Design review: an antibody Fv against human NXNL2

The target was human nucleoredoxin-like protein 2 (NXNL2): MVDILGERHLVTCKGATVEAEAALQNKVVALYFAAARCAPSRDFTPLLCDFYTALVAEARRPAPFEVVFVSADGSSQEMLDFMRELHGAWLALPFHDPYRHELRKRYNVTAIPKLVIVKQNGEVITNKGRKQIRERGLACFQDWVEAADIFQNFSV

The starting Fv, with heavy (HC) and light (LC) chains each numbered sequentially, was: VH: QVQLVQSGAEVKKPGSSVKVSCKASGGTFSSYAIHWVRQAPGQGLEWMGEIIPIFDTADYNQRFKGRVTITADESTSTAYMELSSLRSEDTAVYYCARDSEYYEYAFDIWGQGTLVTVSS VL: DIVMTQTPLSLSVTPGQPASISCRSSQSLLYSDGETYLHWYLQKPGQSPQLLIYEVSNRFSGVPDRFSGSGSGTDFTLKISRVEAEDVGVYYCMQSTEWPYTFGQGTKLEIK

This is the structural model for those sequences.
Amino acid sequence: MVDILGERHLVTCKGATVEAEAALQNKVVALYFAAARCAPSRDFTPLLCDFYTALVAEARRPAPFEVVFVSADGSSQEMLDFMRELHGAWLALPFHDPYRHELRKRYNVTAIPKLVIVKQNGEVITNKGRKQIRERGLACFQDWVEAADIFQNFSV
Amino acid sequence: QVQLVQSGAEVKKPGSSVKVSCKASGGTFSSYAIHWVRQAPGQGLEWMGEIIPIFDTADYNQRFKGRVTITADESTSTAYMELSSLRSEDTAVYYCARDSEYYEYAFDIWGQGTLVTVSS
Amino acid sequence: DIVMTQTPLSLSVTPGQPASISCRSSQSLLYSDGETYLHWYLQKPGQSPQLLIYEVSNRFSGVPDRFSGSGSGTDFTLKISRVEAEDVGVYYCMQSTEWPYTFGQGTKLEIK
């Protein structure tokens, strides 16, 4: 994720800090734009949590998948409460990181919740991740991983 | 269902400002972009800019940069467009419109329009 | 800015006959996600615009199946297979692939 998150830090729901490059390398990354006071965000987040848990947290061979929450909440406390209440064990941009707004503009997010699936270089695989999860469940991940350039080409 | 209701027609003098309101009812306001589009008499449509109220940030067509300000008030479910330094060429109907997740980057709901007349 | 050019600018059609409106963009409307954000609106006399077709070919809810959209890249077409009296108005294409969003100049459809 050097191209879009660089040497930035991400946070866990417990407040621990991780380096974005280390946490996201060799993974399909989902940028999750949402907010606690948005009823559709609250409706979708548990479905995303189930999806993530099945692929990553409870799988014998965890899928190369990570979620980065990009909060539109009004305060750090609202963001953390939302993560604690409904989110899976994924990552977020820190509330005070102004890059949250740059990502919204970069991916032309005009409504939330929005789930944007990206390659390692930040190129969009799909901006319809929410719809695909609702309609296809876990099966949509195969399309994402095939489109992603996460393993480096062997034909160097 | 969701409706967008705009403020009434206005007559303004050159050099003054106008502020048009767009009130949403019957649905979620804060999580969808509100766009502003104008139409001069007998002419086509021109996109002016947008705001997503929950992000409280606006983006503008560069053509209007410096003259247009778009704001939103979540507590009243109302978006505003203010155009300053008015000219006769700014005589137009001003529409607000909503972007939605289902029809991304397309405007599925439009306000009724607000005629702004700029005359000396 | 992406320039959107519609042809014809005016169209007079006998009821029951087909109509076709062309929209051309100054650059490709294909976005990096593989989608094309080209939309069609109808503005009936005295009304606000209304969405007809989104993302090239998808009919908006309640739009009759006599309306169809097609195209790719820079060239797009709206077709009405059998024009009816309620189809009168001005048709606009719009791109939202890149800021600023831009509209075609409009095509006025009238009944003979």

All structures and changes in binding described here were predicted, not measured.

The first candidate was HC S31A/E104D. HC S31 lay against target I112, their backbones hydrogen-bonded, and HC E104 formed a salt bridge with target K114. The predicted effect on binding was slightly detrimental, so the starting design stayed. Both positions kept their contacts and the alanine also reached target C38, but HC D59 lost its salt bridges to target R104 and K105, which may have been the cost.

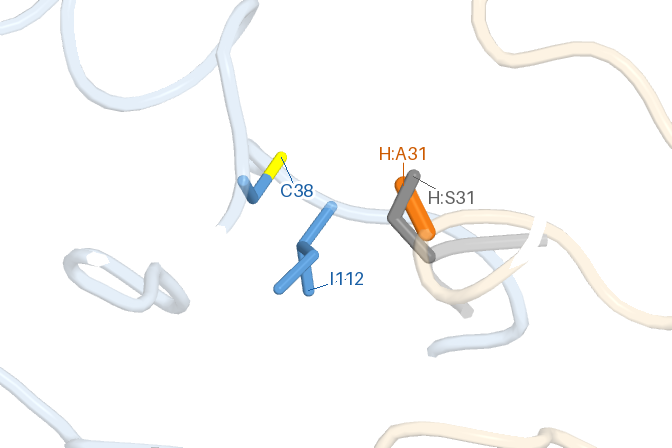
HC S31A, with the old side chain in gray, the new one in orange, and target C38 and I112 in blue. Dashes in these pictures mark polar contacts in a single prediction; the text goes by what most predictions agree on, which may be fewer bonds.

HC I52S/F55V/D59T altered CDR-H2, where the isoleucine touched target T110, the phenylalanine covered target A72, R104 and I112, and the aspartate paired with target R104 and K105. As a result, predicted affinity fell sharply, and the candidate was dropped. No reliable complex emerged; removing nonpolar bulk and a complementary charge together probably left the loop too little grip.

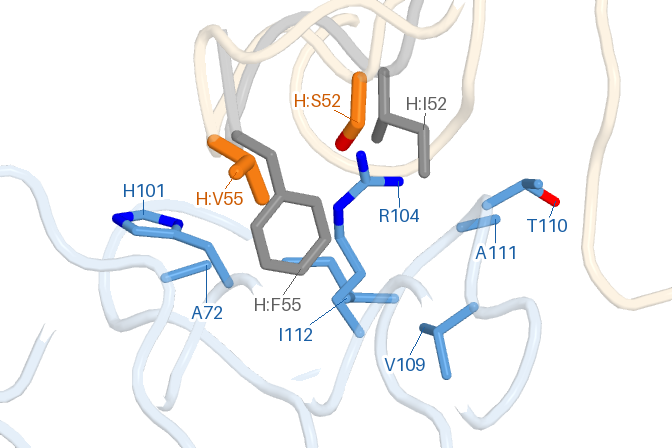
HC F55V and I52S near target A72, R104, T110 and I112.

In HC S30D/I54W/D56G/E104D, the isoleucine had rested against target A35, R37, A72 and I112 and the glutamate had paired with target K114; the other two had no stable partner. With these substitutions included, the Fv was expected to outbind the starting design slightly, and it became the best design so far. HC W54 stretched toward target R104 and V109 through I112, hydrogen-bonding to the T110 backbone. HC D30 met target R37, and HC D104 bridged target K114 and K128. Any of these could have helped.

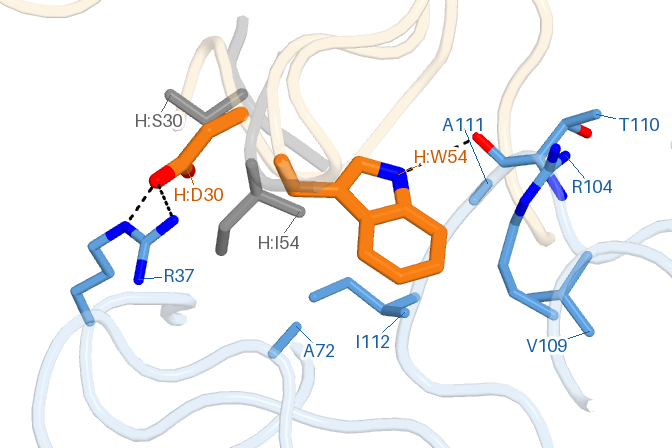
HC I54W and S30D near target R37, A72, R104 and T110.

HC D30S/A33G/W54L replaced the aspartate beside target R37, the alanine whose backbone bonded to target T110, and the broadly engaged tryptophan. The candidate likely ranked far below the best design so far in predicted binding and was set aside. It could not be placed reliably. Glycine may have loosened the backbone pairing, though its effect was not isolated.

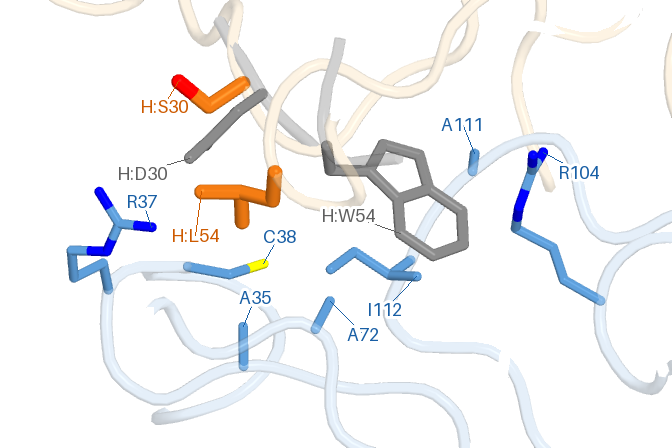
HC W54L and D30S near target R37, A72 and I112.

HC W54I/T57E changed that tryptophan and a threonine that only grazed target R104. Predicted affinity ended far below that of the best design so far, and the pair was not kept. With no dependable structure, the cause remained unclear.

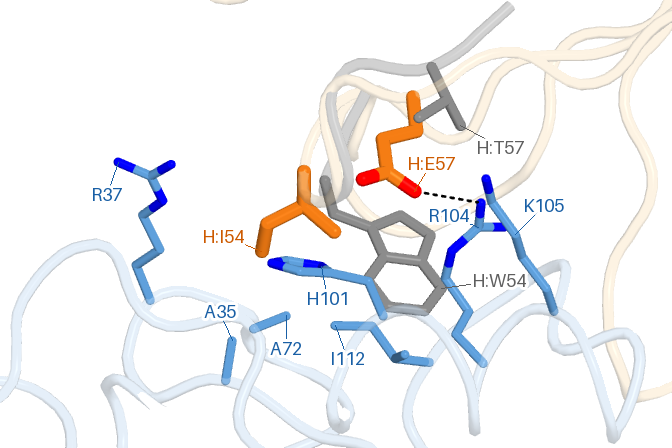
HC W54I and T57E near target A72, H101, R104 and I112.

HC I52W/F55Q came with LC Y37G. The isoleucine had touched target R104 and T110, the phenylalanine had touched target H101 and R104, and the tyrosine had hydrogen-bonded to target N127. The modelled effect on binding was severely detrimental, and the set was discarded. No trustworthy pose was found; crowding at HC 52 and the loss of aromatic rings were plausible causes.

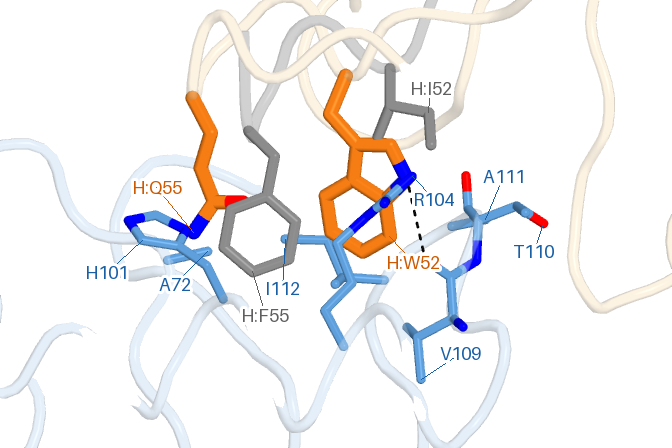
HC I52W and F55Q near target H101, R104 and T110.

HC D30S/W54I restored two starting residues, replacing the aspartate at target R37 and the tryptophan bonded to target T110. Computed affinity decreased greatly as a result, and the best design so far stood. The placement was uncertain, and the contacts did not explain such a fall in a sequence that differed from the start only by HC D56G/E104D.

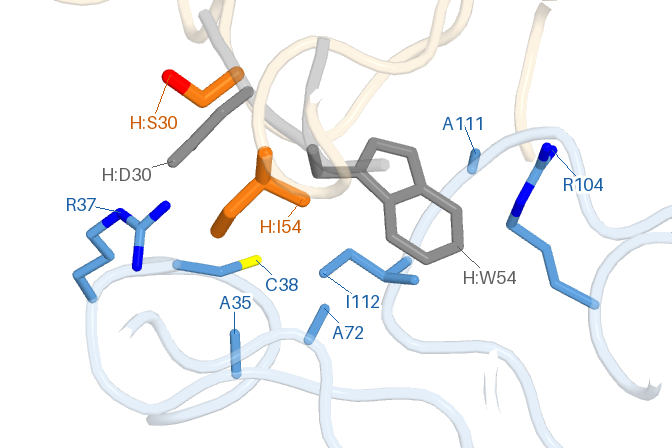
HC W54I and D30S near target A35, R37, A72 and I112.

HC G27Y/W54I/Y105W changed a glycine with no lasting contact, the same tryptophan, and a tyrosine lying against target N108 and T110. With this set included, the Fv was predicted to outbind the best design so far by a wide margin, and it was carried forward. HC W105 kept the hydrogen bond to the target N108 backbone and also covered target N127. HC I54 settled among target A35, R37, C38, A72 and I112, while HC Y27 found no partner. Since HC W54I had also appeared in poor candidates, the larger ring at HC 105 was an attractive explanation, though an indirect effect of HC Y27 remained possible.

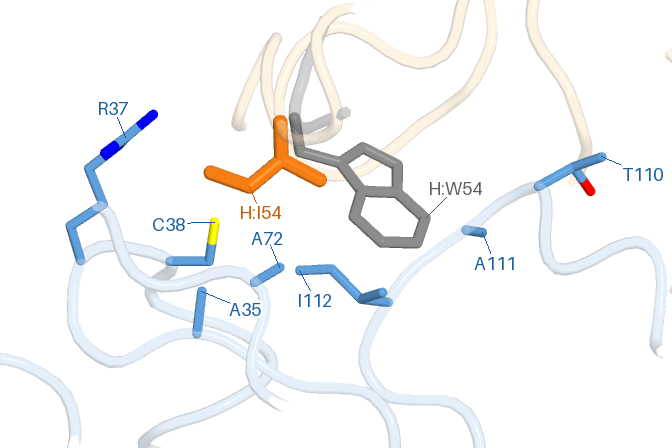
HC W54I among target A35, R37, C38, A72 and I112.

In HC D30S/Y102E/Y103G, the aspartate had formed a salt bridge with target R37, HC Y102 had leaned on target R130, and HC Y103 had been free of the target. The candidate likely ranked above the best design so far in predicted binding and replaced it. HC S30 merely brushed target C38, neither new CDR-H3 residue held a contact, and HC E101 lost its salt bridge to target R130. The contacts did not account for the gain.

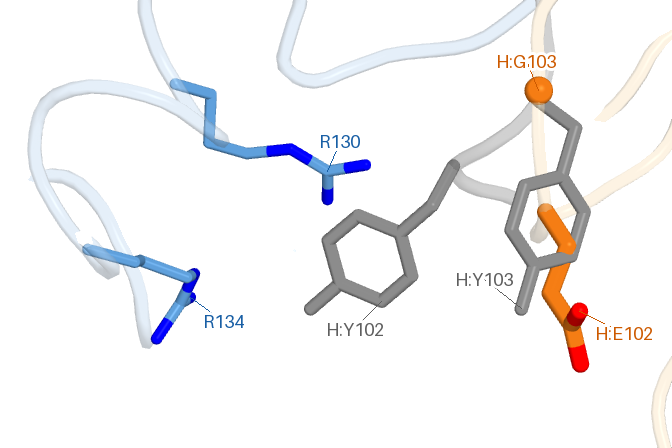
HC Y102E and Y103G near target R130 and R134.

HC T28D/F55W/T57E was combined with LC H39Y/E98Q. HC T28 had touched target C38 and P40, HC F55 had covered target A72, R104 and I112, and HC T57 had skimmed target R104; neither LC residue engaged the target. Predicted affinity improved, and all were kept. HC W55 spread across target F33, A72, R100, H101 and R104, while HC E57 hydrogen-bonded to target H101 and paired with R104. HC D28 retained target P40. A broader ring and an acid plausibly suited this basic helix, although HC T57E had earlier been part of a losing pair.

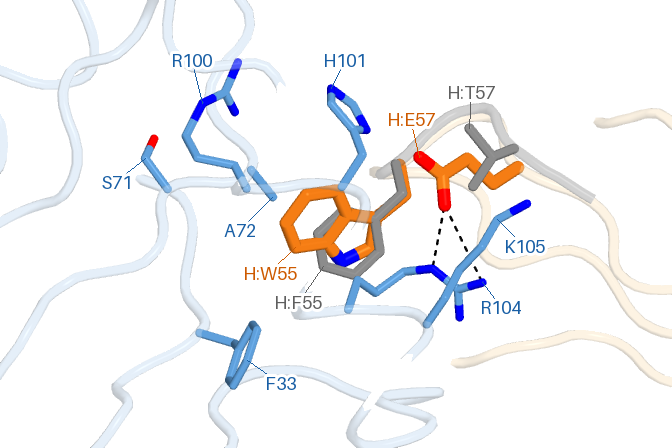
HC F55W and T57E near target F33, R100, H101 and R104.

HC S30M/E57Q with LC Y31H replaced the serine near target C38, the glutamate engaging target H101 and R104, and a tyrosine against target V124. The predicted effect on binding was about neutral, and the set was not adopted. HC Q57 hydrogen-bonded to both of the glutamate's partners, suggesting that the charge was dispensable. The other new residues made only glancing contact.

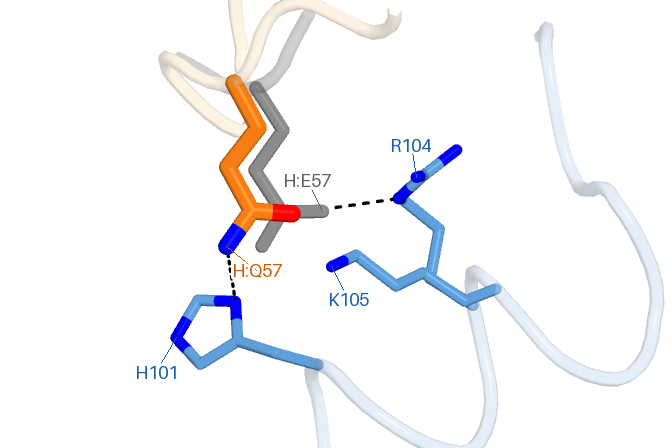
HC E57Q near target H101, R104 and K105.

HC A33N/I54K/E57W with LC W99N changed the alanine at target T110, the isoleucine beside target C38, A72 and I112, the same glutamate, and a tryptophan against target N108. Modelled affinity dropped steeply as a result, and the candidate was rejected. No convincing complex formed. Lysine probably fitted badly in a largely nonpolar patch bordered by target R37, though any of the substitutions could have contributed.

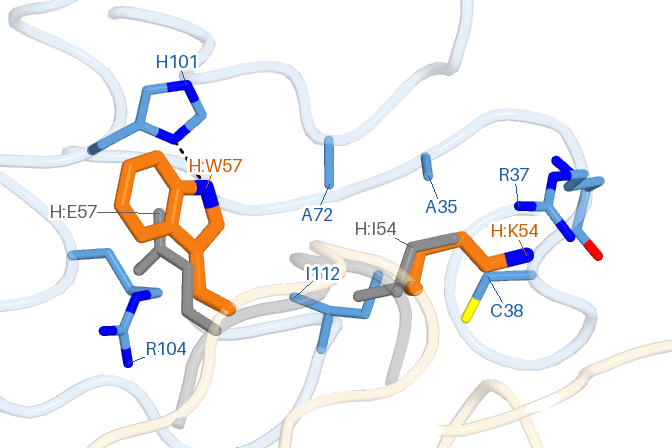
HC I54K and E57W near target R37, A72, H101 and R104.

LC Y39H/T97Y altered two residues without persistent target contacts. With the pair included, the Fv was expected to track the best design so far closely, and it was not taken forward. Neither new side chain engaged the target, which probably explained the similarity.

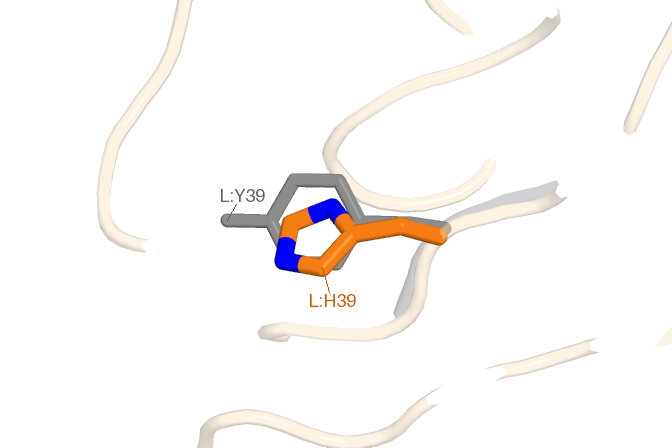
LC Y39H, with no target residue near enough to show.

HC I52L/I54V came with LC Y39H/Q98H. HC I52 had touched target T110, HC I54 had occupied the patch around target C38, and the LC residues had no steady partners. The candidate likely ranked slightly above the best design so far in predicted binding and was adopted. HC L52 kept target T110, while HC V54 kept target C38, A72 and I112 and added a backbone hydrogen bond to target R37. HC W55 gained a hydrogen bond to target H101, but HC E57 lost its salt bridge. A subtly better loop fit may have been responsible.

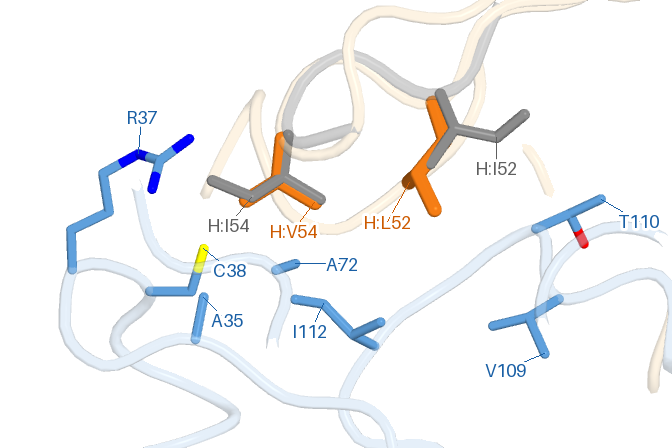
HC I54V and I52L near target R37, C38, T110 and I112.

HC S100T/E101P changed two CDR-H3 residues that held no stable contact. Predicted affinity was about retained, and the best design so far stayed. New backbone hydrogen bonds to target R130 and K114 may have been offset by losses that included the salt bridge from HC D104 to target K114.

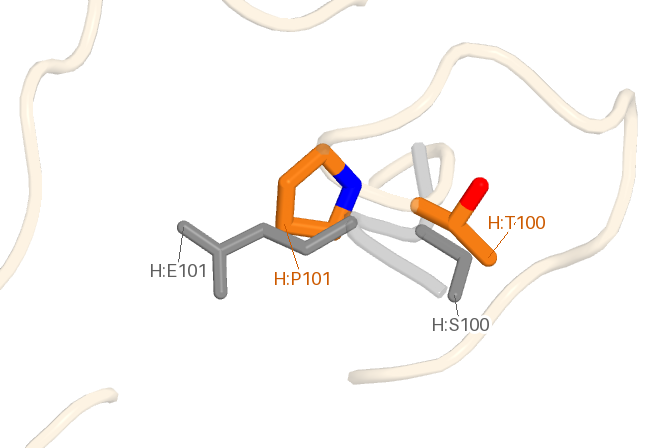
HC E101P and S100T, with no target residue near enough to show.

The best design overall, predicted to bind far better than the start, carried HC G27Y/T28D/I52L/I54V/F55W/D56G/T57E/Y102E/Y103G/E104D/Y105W and LC E98H: VH: QVQLVQSGAEVKKPGSSVKVSCKASGYDFSSYAIHWVRQAPGQGLEWMGEILPVWGEADYNQRFKGRVTITADESTSTAYMELSSLRSEDTAVYYCARDSEEGDWAFDIWGQGTLVTVSS VL: DIVMTQTPLSLSVTPGQPASISCRSSQSLLYSDGETYLHWYLQKPGQSPQLLIYEVSNRFSGVPDRFSGSGSGTDFTLKISRVEAEDVGVYYCMQSTHWPYTFGQGTKLEIK

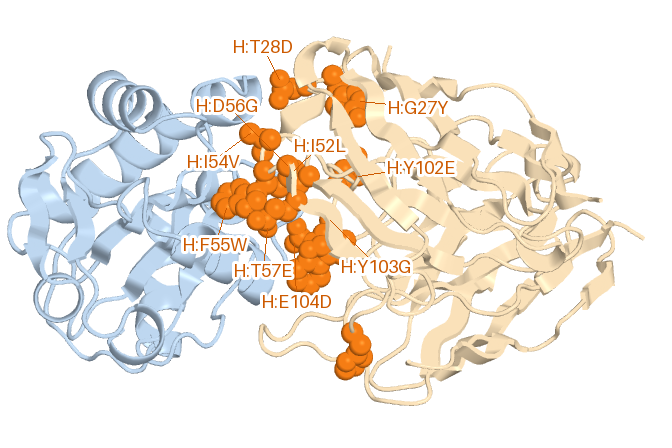
The final complex, with the target in pale blue, the Fv in pale orange, and side chains differing from the start as orange spheres.

The predictions favored an interface led by the heavy chain, with HC S31 and A33 pairing backbone to backbone with target I112 and T110. They favored aliphatic residues at HC 52 and 54, tryptophan at HC 55 against target R100, H101 and R104, and tryptophan at HC 105 over target N108, T110 and N127. A hydrogen-bonding glutamate or glutamine suited HC 57, and acids at HC 59, 74 and 104 and LC 55 matched target R104, R37, K114 and K128. They disfavored combinations that stripped the ring from HC 55, replaced HC A33 or put lysine at HC 54. Because every substitution came in company, and HC W54I appeared in both large gains and large losses, these preferences depended on context and did not establish any one residue's worth.